The target is BlaI, a transcriptional regulator from Planctomycetota. Its binding site is a largely helical surface on which leucine, isoleucine, valine and phenylalanine side chains are bordered by arginines and an acidic loop.

Target sequence: MSEPMPSLGELELEVLRHVWREQPCTERRVWDLVQAERPVARTTVLKTMQRLEEKGLLVREAEAGRGPIRYRAVVEERRVLPALIRRFVERALGGSSAPLAAFLAESDADGLTAKDLEALRAIARKIEGRGKGGA

The starting design is a helical minibinder of 73 residues: SREAVRRLIRKVRREGMSSVEALSRLDNIVEREGIPNPEQLRALIELIKSIPDEEAREEMMREFVEALKEASQ

Predicted structure:
């Protein structure tokens, strides 16, 4: 079972965007880039990077010497969107088909094909069957 | 709560915000405001529909459907 993507605050995402473009990079470099966009203390950026490391989203590169610590992003930029959507959906369903069923009943399906709607209805029935049967 | 979501959707529609940034902002609003689960799904779908770039919108919709399929397993 893969671990779900943790939530990302606005500064955490901003830091990741810079790391993806600059990695391997120091916290000093990331701070320089962030503060160019808006005022922020260096310690705030450092703590944000430490939190991303604790969440498993950044890793320190193995040090080859006395230079400053350099970081890389564990998650590829292209994989972040699918992971965030998965986290969002799992939370929004909360083990129940009711939220999906409510959406489908409201006919807010513009931009979905008839085939997609049929698939979503089948998913809602599966989730509903699991919840009721598992009680 | 719903007003914060509506403001985000309008901003996304007008400014060409990336899908990742838009979703991250919605996620933060949902957590901060304690938005009920049915409204969370509706908000996500409205966000996807507001993405101006067709390729980004289609990608996001595809990932949404895949996430729902995974949740049914």

All structures and binding effects described here are computed, and none has been measured. Substitutions are always in the binder, and the residues they contact belong to the target. Each variant is built on the running best, initially the starting design, and compared with it.

The first variant combines Val30Ala and Gln40Phe. Both original residues rest on target Phe88, and Gln40 also touches Ala92 and hydrogen-bonds to Arg91. The variant is expected to be a much weaker binder. Phe40 keeps the same neighbours without the hydrogen bond, while Ala30 no longer reaches Phe88, plausibly leaving that ring less well covered.

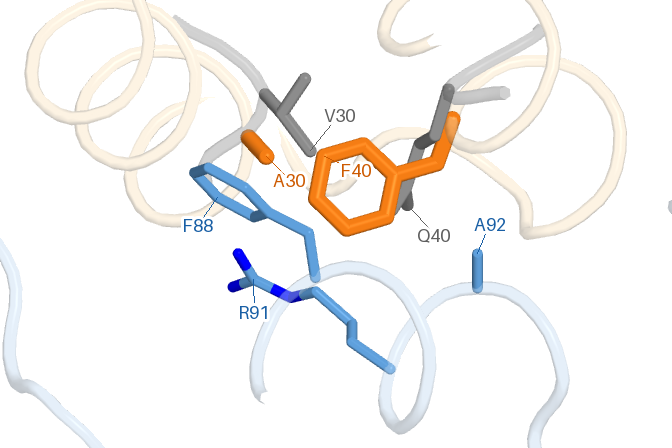
Gln40Phe and Val30Ala beside target Phe88, Arg91 and Ala92, with old side chains gray, new ones orange and target residues blue. Here and below, any dashes link polar atoms that lie close in one sampled model; some don't hold up in repeat predictions, and the text doesn't count them.

Asn28Ser changes a residue that grazes target residues 8 to 10, and Met61Tyr one that lies against Leu112. The pair is predicted to be strongly deleterious. Ser28 has no stable partner. Tyr61 meets Gly111, Leu112 and the Asp110 backbone, but binder Leu23 and Asp27 lose their hold on target Phe88, which may outweigh these gains.

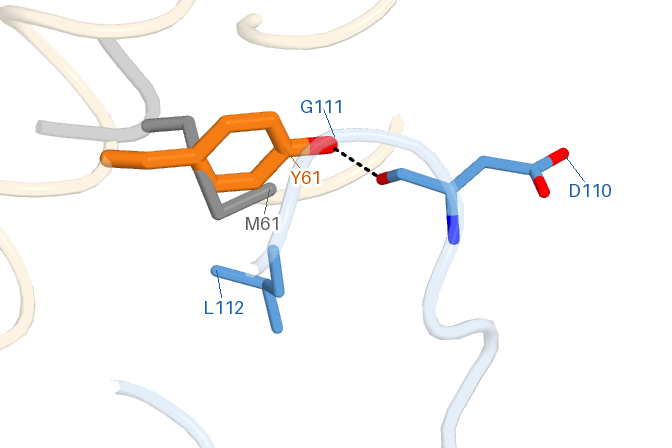
Met61Tyr with target Asp110, Gly111 and Leu112.

Leu23Phe and Asp27Tyr both lie in binder helix 2, where Leu23 contacts target Leu84, Ile85 and Phe88, and Asp27 touches Phe88 and forms salt bridges with Arg87 and Arg91. Weaker binding is expected. Phe23 trades Phe88 for Leu81, and Tyr27 lies against both arginines, probably a poor exchange for a complementary charge.

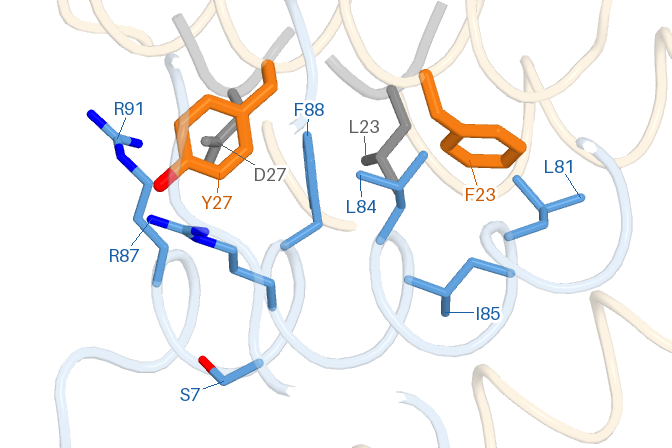
Asp27Tyr and Leu23Phe with target Leu81, Arg87, Phe88 and Arg91.

Asn28Ser, again at the margin of the site, is next paired with Glu63Phe, which replaces a contact with target Pro82. The predicted effect is neutral. Phe63 adds contacts with Leu81 and Ile85 to no evident net benefit. Because Asn28Ser is tolerated here, Met61Tyr is the likelier cause of the earlier loss.

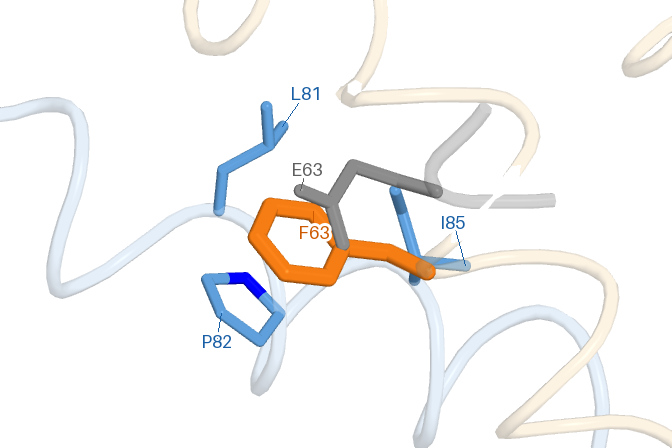
Glu63Phe with target Leu81, Pro82 and Ile85.

Arg42Met, Leu44Ala and Met60Gly alter a salt bridge to target Glu106 and contacts with Phe88 and Leu81, respectively. Together they are predicted to be deleterious. Met42 settles on Phe103, Ala44 still meets Phe88, and Gly60 hardly reaches the target. The lost charge pair, reduced nonpolar bulk and a helix-loosening glycine could each contribute.

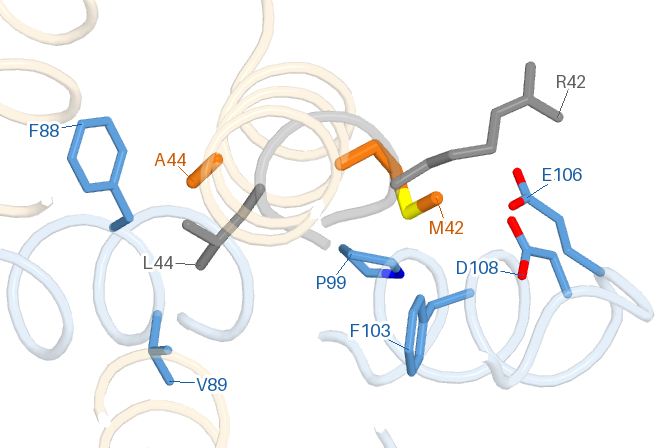
Arg42Met and Leu44Ala with target Phe88, Phe103 and Glu106.

Another variant carries Gln40Tyr, Arg42Tyr and Ser72Asp. Originally Gln40 contacts target Phe88, Arg91 and Ala92, Arg42 pairs with Glu106, and Ser72 touches Ile123, Ile127 and Arg130. This design is expected to be a weaker binder. Tyr42 hydrogen-bonds to Glu106 and Asp72 pairs with Arg130, but Tyr40 loses Arg91 and binder Asn37 stops packing against Ala92 and Pro99. Helix 3 may be less well seated with two added rings.

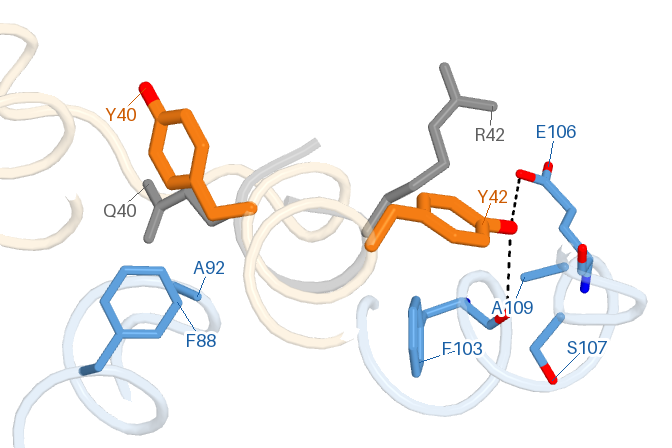
Arg42Tyr and Gln40Tyr with target Phe88, Ala92, Phe103 and Glu106, the old binder superposed on the new pose.

Leu23Phe returns with Glu31Gln and Asn37Trp. Leu23 sits on target Leu84, Ile85 and Phe88, Glu31 pairs with Arg87 and Arg91, and Asn37 hydrogen-bonds to the Ala92 backbone beside Pro99. The combination is predicted to be deleterious. The binder shifts, and although Phe23 adds Leu81, Gln31 and Trp37 make only packing contacts. The missing polar interactions are a plausible cost.

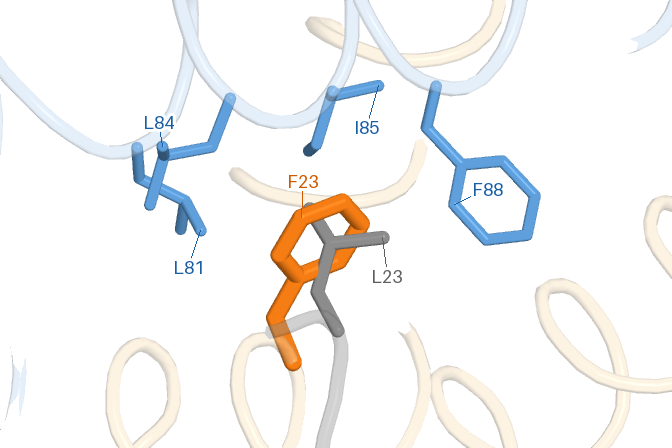
Leu23Phe with target Leu81, Leu84, Ile85 and Phe88.

In helix 4, Glu59Gly replaces a residue with no stable target contact, and Met60Arg one that rests on Leu81. A much weaker binder is expected. Gly59 stays out of contact and Arg60 touches Leu81 and Ile85, so lost contacts do not explain the result. A charge against nonpolar side chains and a glycine within the helix are possible causes.

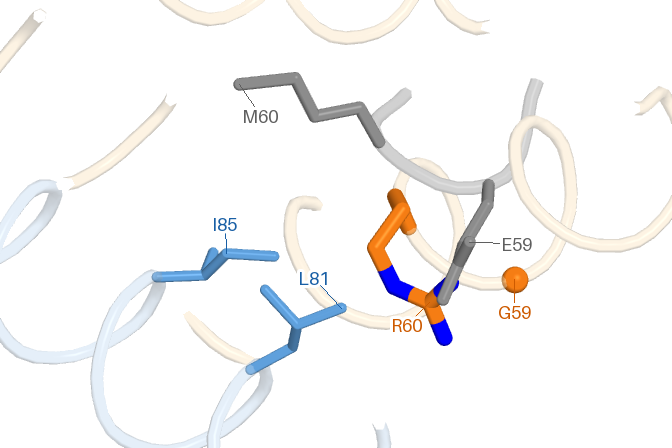
Met60Arg and Glu59Gly with target Leu81 and Ile85.

Leu44Lys and Phe64Tyr change the residues lying on target Phe88 and Val89, respectively. These substitutions are predicted to be strongly deleterious. Both contacts persist and Tyr64 adds Ile85, while binder Leu23 loses Phe88. Partly burying an amine and a hydroxyl in this hydrophobic region probably carries a desolvation penalty.

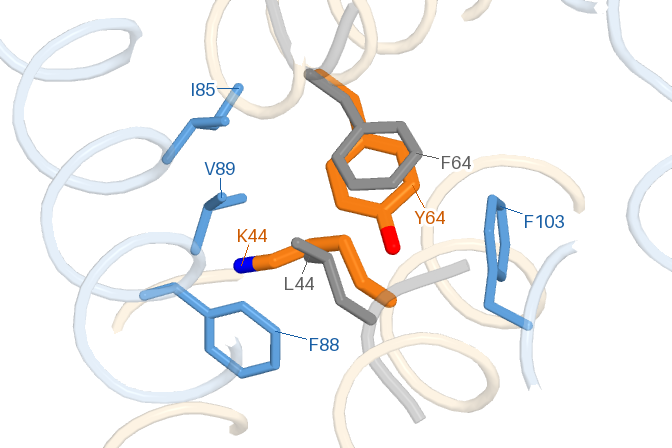
Phe64Tyr and Leu44Lys with target Ile85, Phe88, Val89 and Phe103.

Glu31Asn, Lys49Leu and Leu68His come next. Glu31 pairs with target Arg87 and Arg91, Lys49 skims Asp108 and Asp110, and Leu68 nestles among Val89, Leu93, Leu100, Leu120 and Ile123. The variant is expected to bind more weakly. In a shifted pose, Leu49 finds Leu117 and Leu120, but Asn31 forms no salt bridge and His68 retains only Leu93 and Leu100. The new packing apparently fails to repay these losses.

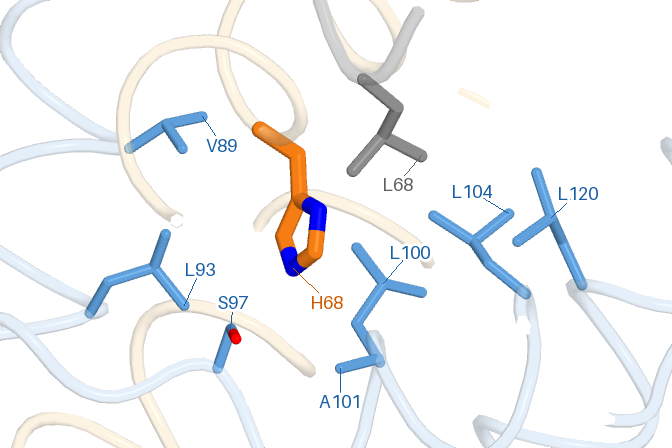
Leu68His with target Val89, Leu93, Leu100 and Leu120.

Val20Ala shortens a side chain touching target Leu13, Val80 and Leu81, while Leu26Tyr enlarges one on Phe88. The prediction is strongly deleterious. The binder cannot be placed reliably, so its new contacts are unknown, and lost packing or crowding can only be conjectured.

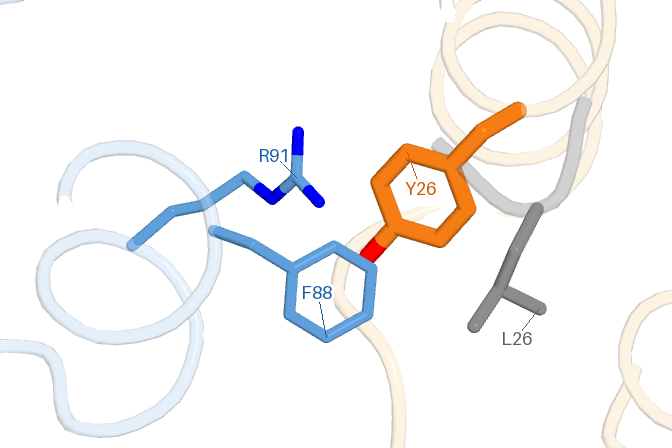
Leu26Tyr with target Phe88 and Arg91, the variant superposed on the earlier design's pose.

Val30Tyr, Glu63Tyr and Leu68Tyr replace the residues facing target Phe88, Pro82 and the hydrophobic cluster around Leu100, respectively. The result is expected to be a much weaker binder. Its modelled placement is too uncertain to interpret, although three large rings may simply not fit.

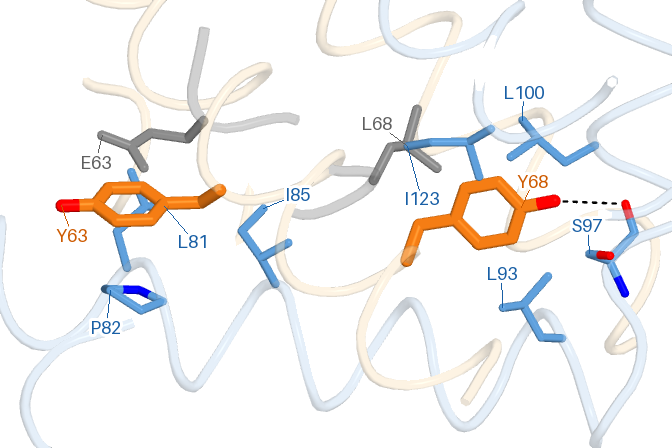
Leu68Tyr and Glu63Tyr with target Pro82, Ile85, Leu93 and Leu100.

Ser24Val and Gln40Arg each replace a hydrogen-bonding residue: Ser24 bonds to the backbone of target Leu8, and Gln40 to Arg91 while touching Phe88 and Ala92. This variant is expected to be a stronger binder and becomes the running best, with both substitutions carried forward. Val24 fits against Leu8, Gly9, Glu10 and Leu13, Arg40 keeps Phe88 and Ala92, and binder Glu21 gains a salt bridge to Arg17. Broader packing near the target's N terminus is a likely contributor, though neither substitution is tested alone.

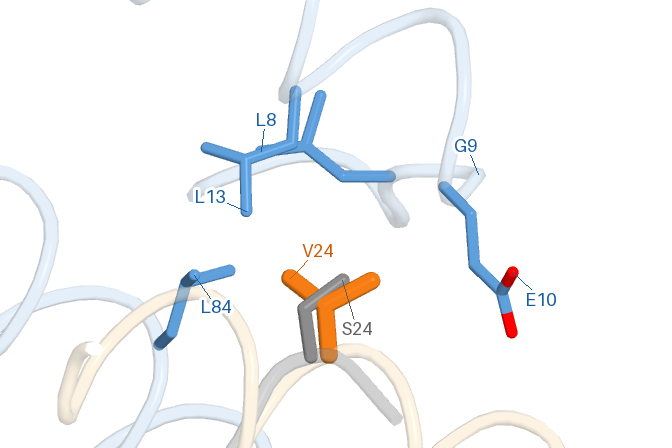
Ser24Val with target Leu8, Gly9, Glu10 and Leu13.

On this background, Val30Phe, Asn37Phe and Arg42His alter a contact with target Phe88, the hydrogen bond to Ala92 and the salt bridge to Glu106. The set is predicted to be deleterious. Phe30 meets Phe88, Phe37 meets Arg91 and Ala92, and His42 meets Phe103 and Asp108. Both polar interactions disappear, however, and binder Leu23 and Asp27 leave Phe88, suggesting that the rings disturb an existing fit.

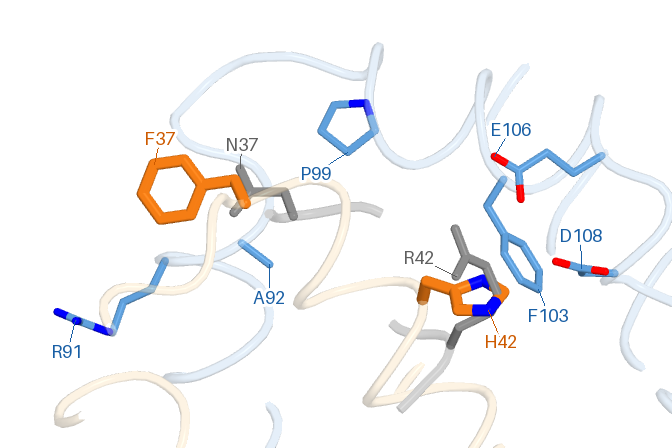
Asn37Phe and Arg42His with target Arg91, Ala92, Phe103 and Glu106.

Asn37Trp and Arg40Tyr change two neighbours of target Ala92, which also touch Pro99 and Phe88, respectively. Binding is expected to weaken. Trp37 lies on Ala92 and Leu93, and Tyr40 hydrogen-bonds to the backbone of Arg91 and Ala92. These additions may not compensate for losing the asparagine's hydrogen bond and the contact of binder Leu41 with Ala92.

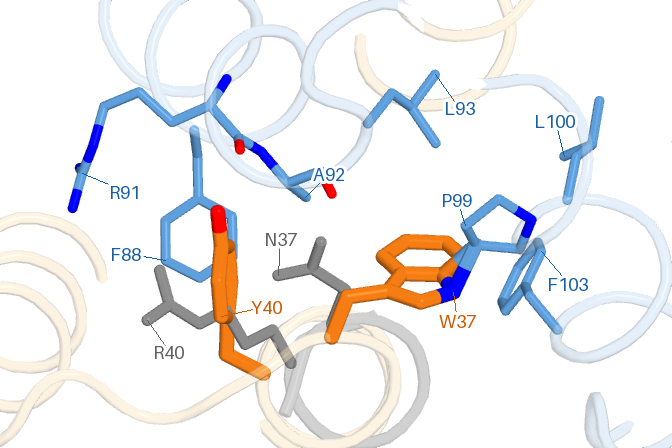
Asn37Trp and Arg40Tyr with target Phe88, Arg91, Ala92 and Leu93.

Val24Ser reverts the residue covering target Leu8, Gly9, Glu10 and Leu13, and Pro38Glu replaces a contact with Ala102. This pair is predicted to be strongly deleterious. Ser24 only brushes Arg17 and Leu84, and binder Val20 loses Leu13, consistent with a useful role for the valine at 24. Glu38 may also be costly, since it brings a charge against nonpolar Pro99 and Ala102.

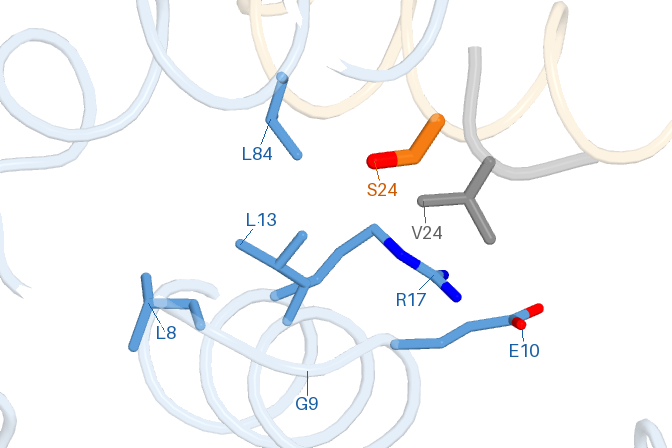
Val24Ser with target Leu8, Leu13, Arg17 and Leu84.

Ser19Val, Ala71Ser and Ser72Asp affect residues touching target Leu81, Glu90 and Ile127, respectively. Predicted binding is essentially unchanged, and the running best stands. Val19 keeps Leu81, Ser71 makes only glancing contacts, and Asp72 forms salt bridges with Lys126 and Arg130. Such pairs at a helix end may be too exposed to add much.

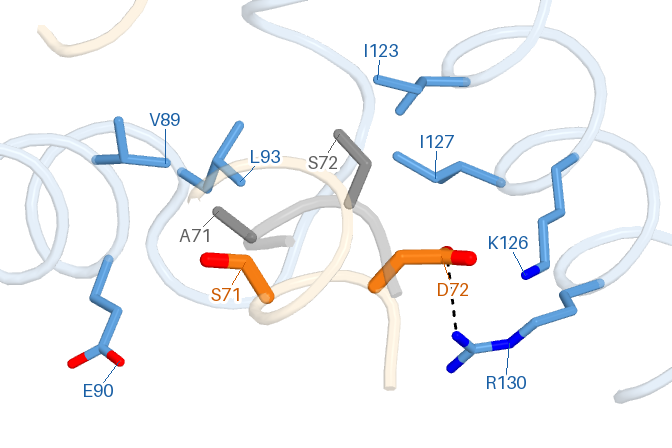
Ser72Asp and Ala71Ser with target Glu90, Lys126, Ile127 and Arg130.

Ser18Asp, Pro38Leu and Ile45His change a loop residue just within reach of target Arg17 and two helix 3 residues resting on Ala102 and Phe103. The combination is predicted to be beneficial, and all three enter the running best. Asp18 takes over the Arg17 salt bridge from binder Glu21, Leu38 spans Ala102 and Phe103, and His45 keeps Phe103 while hydrogen-bonding to the Asp110 backbone. Binder Lys49 also pairs with Asp108. Better engagement of Phe103 and the acidic loop may explain the gain, but the individual contributions are unresolved.

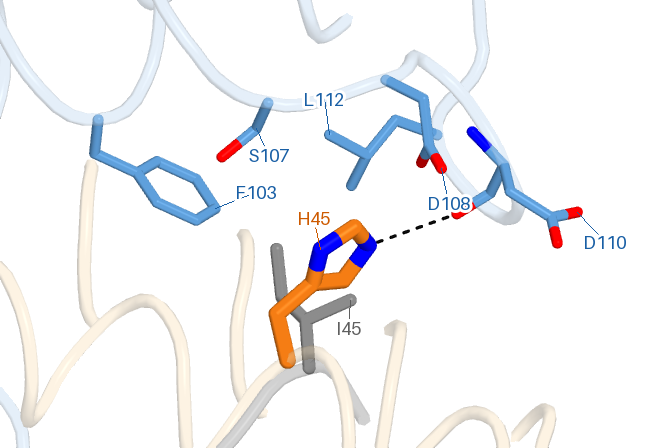
Ile45His with target Phe103, Asp108 and Asp110.

Leu23Met replaces the leucine on target Leu84, Ile85 and Phe88, and Glu59Arg a residue that scarcely reaches Leu81. The pair is predicted to be neutral and is not retained. Met23 preserves the leucine's contacts and adds Leu81, while Arg59 has no stable partner, as might be expected of a conservative exchange combined with a peripheral one.

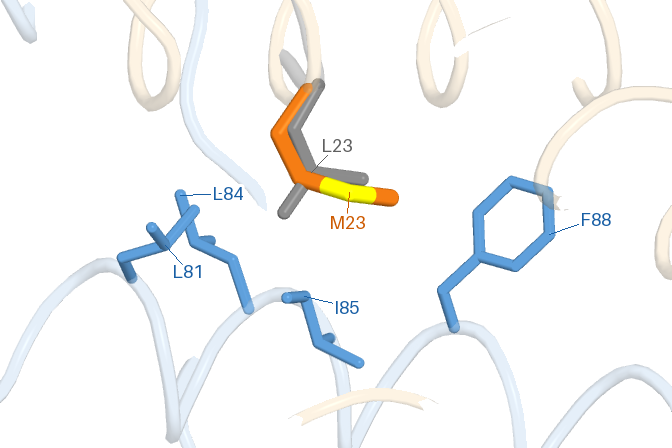
Leu23Met with target Leu81, Leu84, Ile85 and Phe88.

The overall best design carries Ser18Asp, Ser24Val, Pro38Leu, Gln40Arg and Ile45His. It is expected to be a much stronger binder than the starting design, and its interface is modelled with confidence.

Final sequence: SREAVRRLIRKVRREGMDSVEALVRLDNIVEREGIPNLERLRALHELIKSIPDEEAREEMMREFVEALKEASQ

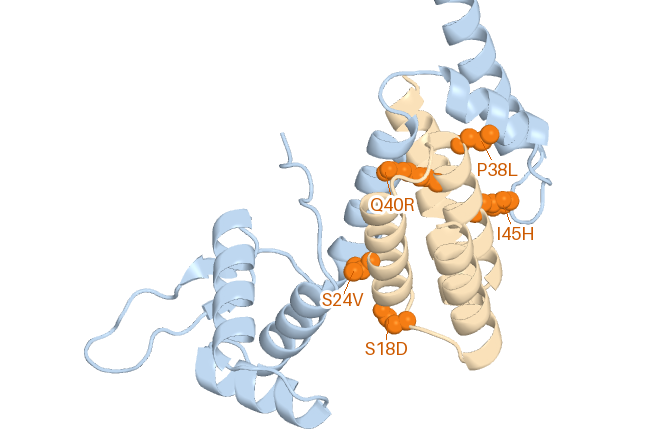
The final complex, with the target pale blue, the binder pale orange and side chains that differ from the start as orange spheres.

The predictions favor a closely fitted nonpolar centre, although every preference is inferred from substitutions made in groups. Aliphatic binder residues at 23, 26, 30 and 44 surround target Phe88, Val20 and Met60 cover target Leu81, Met61 meets target Leu112, and Phe64 and Leu68 cover target Val89. The preferred design extends this surface with valine at 24 against the target's N-terminal region, and with leucine at 38 and a hydrogen-bonding histidine at 45 beside target Phe103.

At the rim, the predictions favor complementary polar groups: acids at binder positions 18, 27 and 31 for target Arg17, Arg87 and Arg91, bases at 42 and 49 for target Glu106 and Asp108, and asparagine at 37 for the target Ala92 backbone. They disfavor variants with aromatic rings at binder positions 30, 37, 40 or 42, charges at 38, 44 or 60, glycine in helix 4, or shortened nonpolar side chains in the centre. Added contacts alone are a poor guide to predicted affinity, particularly when they displace existing packing or salt bridges.